# A nanobody interface on a Syntrophomonadaceae 2-oxoacid:acceptor oxidoreductase

The target was a 2-oxoacid:acceptor oxidoreductase from Syntrophomonadaceae, possibly a single domain of it, and the binder was a 120-residue nanobody. All structures and effects on binding were computed, not measured.

Target: MARGVVTFSSDRCKACGLCILFCPKQIMGFDKTSINILGYHPVSLVKPEDCNGCGICAVMCPDLVIEVGRE

Starting design: QVQLQESGGGLVQPGGSLRLSCAASGSTSSRNAMGWYRQTPGNQRELVATILDETRILYADSLKGRFTISRENAENTVYLQMNSLKPEDTAIYYCKYVELDSDDRLLAYWGQGTQVTVSS

Predicted complex (target, then binder):
Amino acid sequence: MARGVVTFSSDRCKACGLCILFCPKQIMGFDKTSINILGYHPVSLVKPEDCNGCGICAVMCPDLVIEVGRE
Amino acid sequence: QVQLQESGGGLVQPGGSLRLSCAASGSTSSRNAMGWYRQTPGNQRELVATILDETRILYADSLKGRFTISRENAENTVYLQMNSLKPEDTAIYYCKYVELDSDDRLLAYWGQGTQVTVSS
């Protein structure tokens, strides 16, 4: 079973929202329960079970927050 | 509330071209992206292209080189130029508008769909 696995370097996130807007599965959002070292609510994967590993979020991120693989 | 008005579909011969357009109106957010999806009977909608602005554009891998998405910033209008059309491009094409609102919630809106038919 191949599904996407996403790793976040959350302390780099500036909350620009590009990955959220471009995710075709609409499964990303801001983590309102945490604040990173830069003072932002970082991006997270809200519904990780629906990730297909397409990598679009990593391509869109200007701050190199996101790595995508498959398991 | 956001309303989407689509136009430009129709019947075309293989090798031909069509230009789809979609205009978003209503209470739009400055943090938004627009794009196109397509759907054939019995299948899920698939991504065609998404655009934020002229520097932030994404295309589905399977369509490379034949379709171009563009956007009029001042009017929240997106266009899809479809060239070298093939019968397998026959589908209902849906405009999508997605935004982050002031509470950072993701909201998505879909157009009614426009039929594109490429005759064999």

Numbering is sequential along each chain and follows no antibody scheme. In the starting design, CDR2 residues Thr50, Leu52, Arg56 and Leu58 covered a hydrophobic helical patch formed by target Leu18, Phe22 and Ile56. CDR3 lay alongside, with Val98, Leu100 and Leu106 against target Gly17, Ile20, Leu21, Gln26 and Phe30. Binder Lys96 hydrogen-bonded to target Gln26, while binder Asp103 and Asp104 met target Lys32.

Each trial made several replacements in the binder and was compared with the incumbent, the best design up to that point.

## CDR2 and the acidic residues of CDR3

Trial 1, I57F/D104S, changed Ile57, which had no steady target contact, and Asp104, which lay against target Phe30 and Lys32. Predicted binding was much weaker, with no reliable pose. Removing a negative charge beside the lysine may have contributed, as may the added bulk in CDR2.

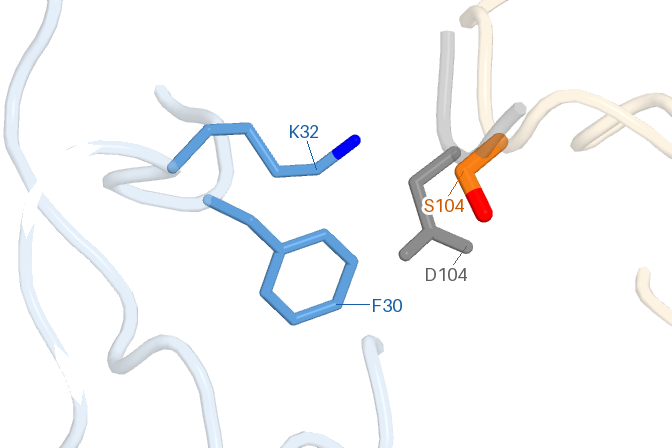
D104S overlaid on the incumbent's pose near target Phe30 and Lys32, with the old side chain gray, the new one orange and target residues blue. Only one of the repeated predictions is pictured each time, with dashes for its possible hydrogen bonds; the description keeps to bonds found in a majority of the models.

In trial 2, L52V/E99Q, Leu52 had rested on target Leu18 and Phe22, and Glu99 had only grazed target Leu21. Predicted binding was stronger, and the variant became the incumbent. Both new residues kept the old contacts. Elsewhere, binder Leu58 reached target Met60, Leu100 reached Ile20, and Asp104 formed a salt bridge with Lys32, while Asp103 lost its backbone hydrogen bond to that lysine. A small resettling of the interface may explain the gain.

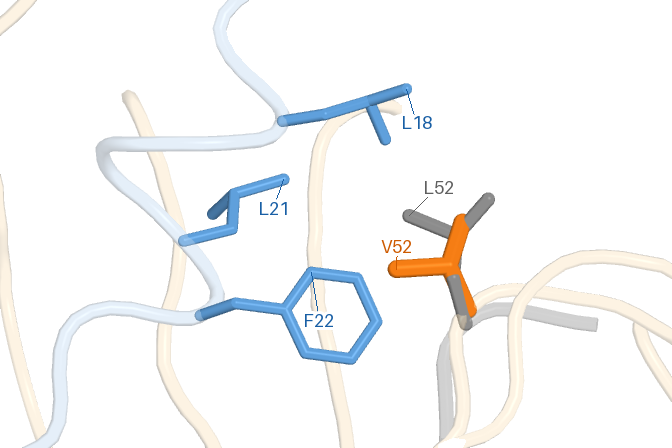
L52V beside target Leu18, Leu21 and Phe22.

Trial 3, V52Y/R56T, altered two CDR2 residues that both lay on target Leu18 and Phe22. The pair strengthened predicted binding and was carried forward. Thr56 retained both contacts, and Tyr52 added target Leu21. The broad ring probably covered more of the hydrophobic helix, although removing arginine's charge from that surface may also have helped.

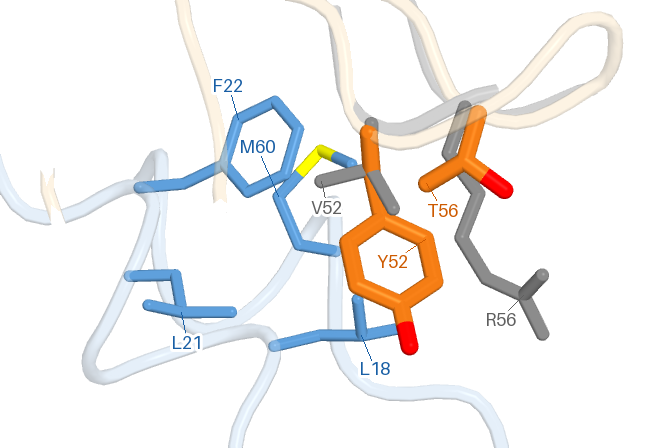
V52Y/R56T with target Leu18, Leu21, Phe22 and Met60.

## The Lys32 edge and the Leu18–Phe22 patch

Trial 4 combined N32H/D103L/D104H. Binder Asn32 in CDR1 had grazed target Leu21, Asp103 had grazed target Lys32, and Asp104 had held the salt bridge and touched Phe30. Predicted binding became far weaker, and no dependable pose emerged. Losing both acids beside the lysine was a plausible cause.

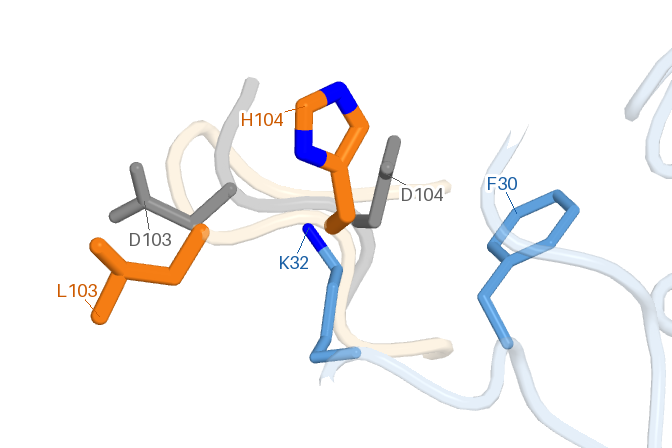
D103L/D104H overlaid on the incumbent's pose near target Phe30 and Lys32.

Trial 5, A33R/Y52I/D104V, replaced CDR1 Ala33 at the fringe of target Leu21 and Phe22, Tyr52 on the same helix, and the salt-bridging Asp104. The result was much weaker predicted binding and an uncertain placement. Arginine may have been too large and polar for that spot, but the ring and the acid were lost with it.

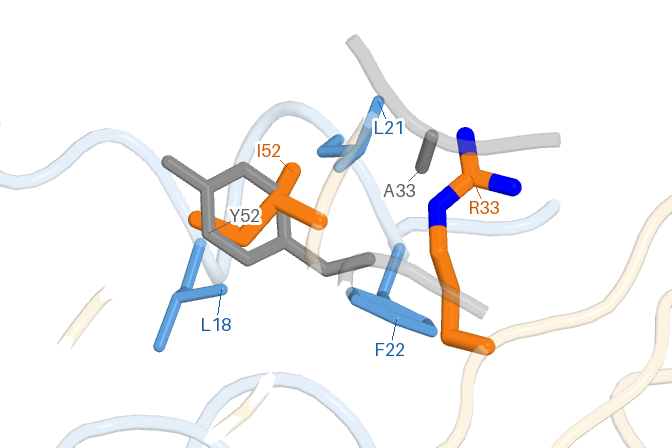
A33R/Y52I beside target Leu18, Leu21 and Phe22.

For trial 6, Y52M/L58V, the original residues were Tyr52, spanning target Leu18, Leu21 and Phe22, and Leu58, on target Phe22 and Ile56. Predicted binding weakened sharply, leaving no trustworthy pose. Both replacements were hydrophobic but smaller, and together they may have left the patch poorly covered.

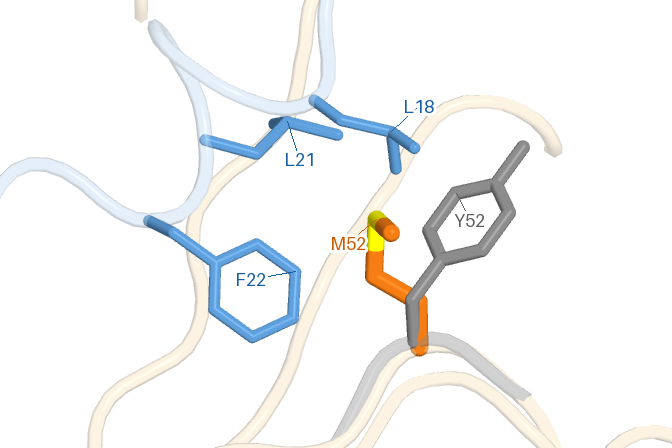
Y52M overlaid on the incumbent's pose near target Leu18, Leu21 and Phe22.

Trial 7, Y52P/L106I, changed the same tyrosine along with CDR3 Leu106, which sat against target Ile20 and Gln26. Predicted binding was far weaker and the pose unresolved. Proline may have distorted CDR2, and isoleucine's branching near the backbone may have fitted CDR3 poorly.

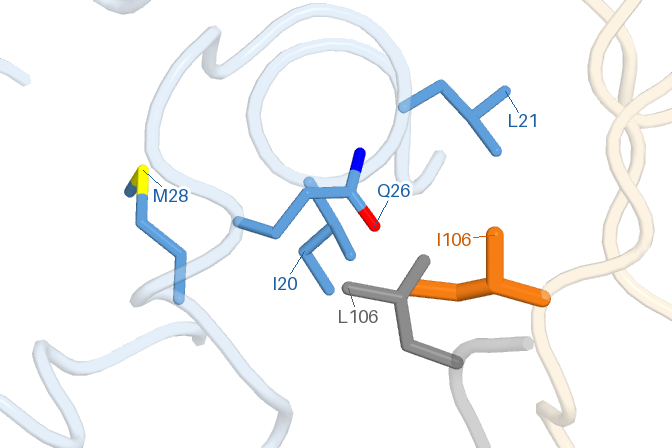
L106I with target Ile20, Leu21, Gln26 and Met28.

In trial 8, T56L/D104P, Thr56 had contacted target Leu18 and Phe22, and Asp104 had contacted target Phe30 and Lys32. Much weaker predicted binding followed, without a credible pose. Since position 56 had accommodated the larger arginine, proline's backbone constraint and lack of charge seemed likelier causes than leucine's size.

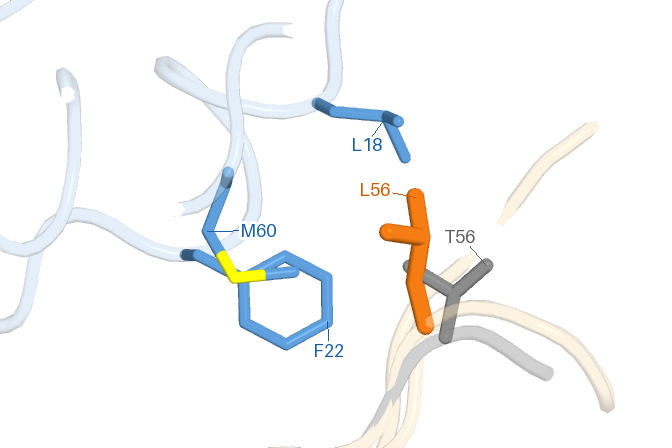
T56L overlaid on the incumbent's pose near target Leu18, Phe22 and Met60.

## Around target Leu21 and Gln26

Trial 9, R31L/N32W/A108Y, involved only marginal contacts: binder Arg31 with target Leu21 and Phe30, Asn32 with Leu21, and Ala108 with Gln26. The variant was predicted to bind far more weakly and could not be placed reliably. The old contacts did not explain this, although the large rings may have crowded the loops.

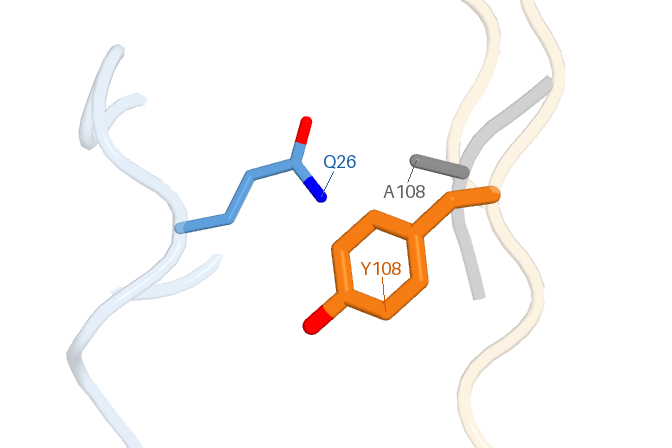
A108Y overlaid on the incumbent's pose near target Gln26.

Trial 10, L100D/L106N, replaced Leu100, which lay on target Gly17, Ile20, Leu21 and Phe30, and Leu106, on target Ile20 and Gln26. Predicted binding was much weaker, with no settled pose. Polar side chains would have to shed water against this mostly nonpolar surface, probably with little compensation.

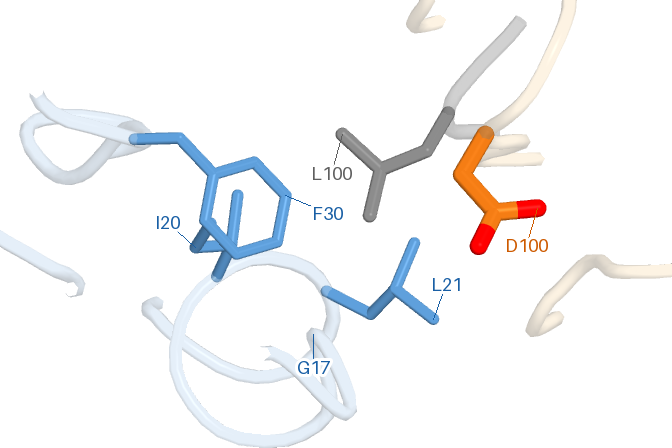
L100D overlaid on the incumbent's pose near target Gly17, Ile20, Leu21 and Phe30.

Trial 11, Y52F/V98G/A108M, altered Tyr52 on the helical patch, Val98 on target Leu21, and Ala108 at the edge of target Gln26. This combination gave weaker predicted binding. Phe52 kept the tyrosine's contacts, Gly98 scarcely reached Leu21, and Met108 settled against Gln26. Binder Asp103 regained its backbone hydrogen bond to target Lys32, but Lys96 lost its hydrogen bond to Gln26. That loss or a more flexible CDR3 may have outweighed the gains.

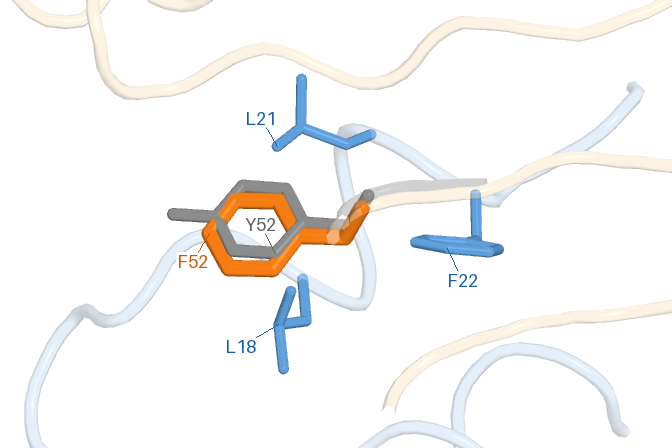
Y52F beside target Leu18, Leu21 and Phe22.

## The helical face and its neighboring loops

In trial 12, L58W/V98M/D103E, Leu58 had touched target Phe22 and Ile56, Val98 had rested on Leu21, and Asp103 had grazed Lys32. Predicted binding was stronger, making this the new incumbent. Trp58 kept the leucine's contacts and extended over target Val59 and Met60, whereas Met98 made little contact with Leu21. Glu103 formed a backbone hydrogen bond with Lys32, and Asp104 lost its salt bridge. The wider hydrophobic coverage by tryptophan was a likely contributor, though it was not tested alone.

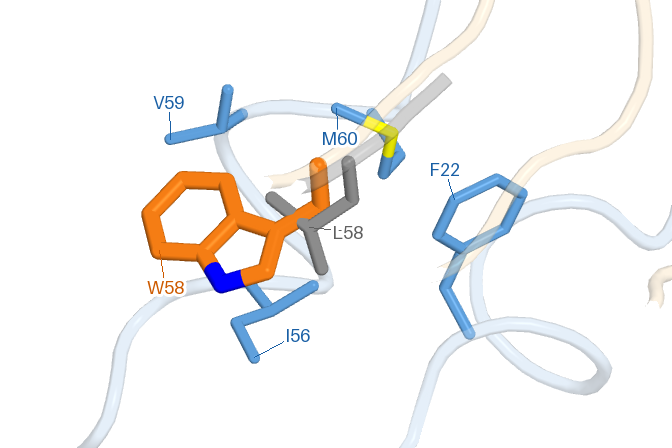
L58W with target Phe22, Ile56, Val59 and Met60.

Trial 13, T50E/L100Y, changed Thr50, against target Phe22, and Leu100, against target Gly17, Leu21 and Phe30. Predicted binding turned much weaker, and the pose was unreliable. Glutamate may have buried a charge beside Phe22, and tyrosine may have overfilled the leucine's site.

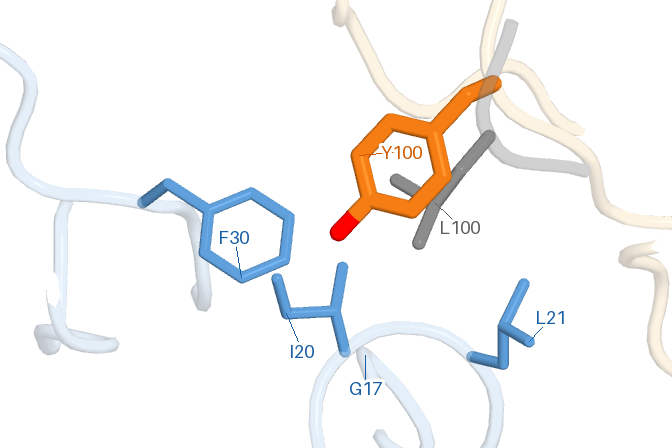
L100Y overlaid on the incumbent's pose near target Gly17, Ile20, Leu21 and Phe30.

Trial 14, Y52A/M98F/D104Y, replaced Tyr52 on the helical patch, Met98 near target Leu21, and Asp104 on target Phe30. Predicted binding was far weaker, and the nanobody adopted a different pose. Ala52 only brushed target Leu18 and Leu21, Phe98 lay on Phe22 and Met60, and Tyr104 moved to Pro24. Removing one ring and adding others in CDR3 apparently favored a poorer arrangement.

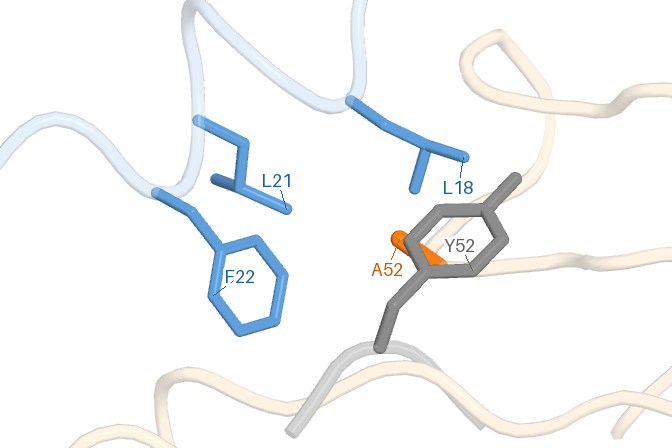
Y52A beside target Leu18, Leu21 and Phe22.

Trial 15, Y52F/D104M, again changed the residues covering the helical patch and target Phe30. Weaker binding was predicted. Both replacements kept their contacts, and binder Arg31 gained hydrogen bonds to the backbone of target Ala15 and Cys16. The contacts therefore did not explain the decline, which may have reflected the missing hydroxyl or negative charge.

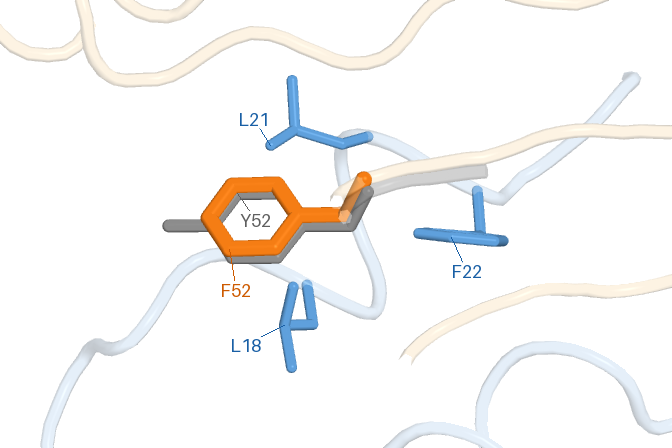
Y52F with target Leu18, Leu21 and Phe22.

In trial 16, A33L/W58Y, Ala33 had been just within reach of target Leu21 and Phe22, and Trp58 had covered target Phe22, Ile56, Val59 and Met60. Predicted binding weakened. Leu33 made fuller contact with Leu21 and Phe22, but Tyr58 no longer reached Val59. Binder Asp104 recovered the salt bridge to target Lys32 as Glu103 lost its backbone hydrogen bond. Reduced coverage by the smaller ring, or crowding by leucine, could account for the result.

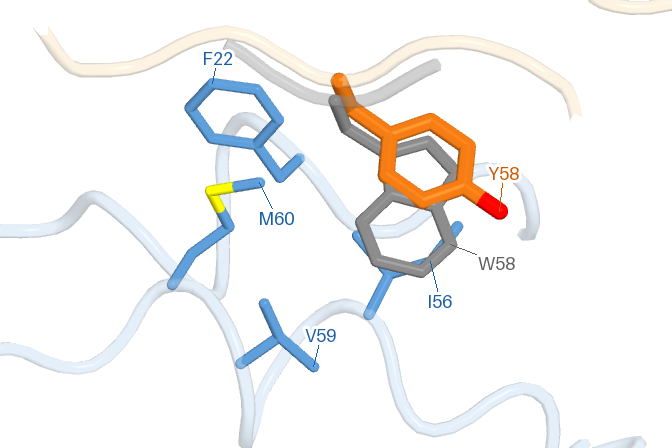
W58Y with target Phe22, Ile56, Val59 and Met60.

Trial 17, N32L/A33M, replaced binder Asn32, which grazed target Leu21, and Ala33, which grazed Leu21 and Phe22. Predicted binding was much weaker, with no convincing pose. CDR1 may have had little room for larger hydrophobic side chains here.

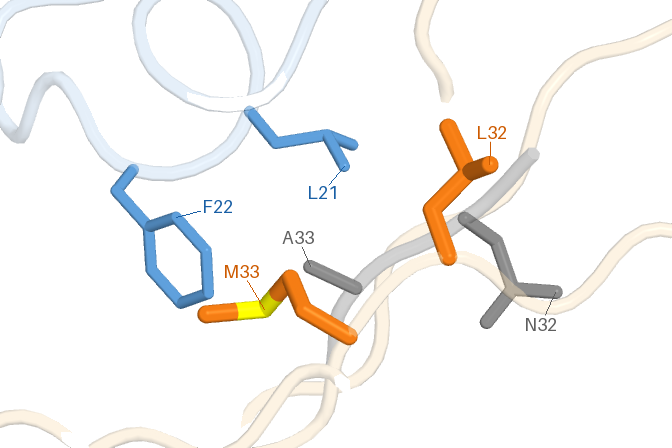
N32L/A33M beside target Leu21 and Phe22.

## The resulting interface

The best design came from trial 12 and differed from the start by L52Y/R56T/L58W/V98M/E99Q/D103E. Its predicted binding was far stronger than that of the starting design, and its interface was modelled with confidence.

Final design: QVQLQESGGGLVQPGGSLRLSCAASGSTSSRNAMGWYRQTPGNQRELVATIYDETTIWYADSLKGRFTISRENAENTVYLQMNSLKPEDTAIYYCKYMQLDSEDRLLAYWGQGTQVTVSS

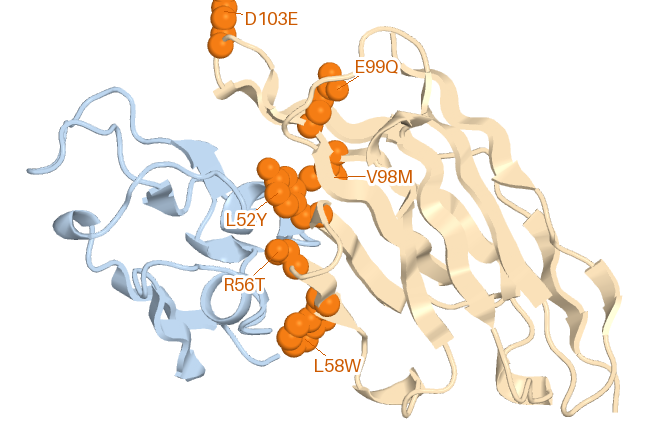
The final complex, with the target pale blue, the binder pale orange and side chains that differ from the start shown as orange spheres.

Because replacements always came in groups, preferences at single positions remained inferences. The predictions favored broad aromatic coverage of the target's hydrophobic helices, with binder Tyr52 over Leu18, Leu21 and Phe22, and Trp58 over Phe22, Ile56, Val59 and Met60. Small, uncharged threonines at binder positions 50 and 56 completed that surface.

In CDR3, they favored leucines at 100 and 106 for the surface around target Ile20, Leu21 and Phe30, and Lys96 as a hydrogen-bond partner for target Gln26. Acids at 103 and 104 suited the edge near target Lys32. Every variant lacking Asp104 had weaker predicted binding, although the salt bridge itself was dispensable.

The predictions argued against enlarging binder residues 32 and 33, placing charge against the hydrophobic patches, shrinking the rings at 52 and 58, and introducing proline into the contacting loops.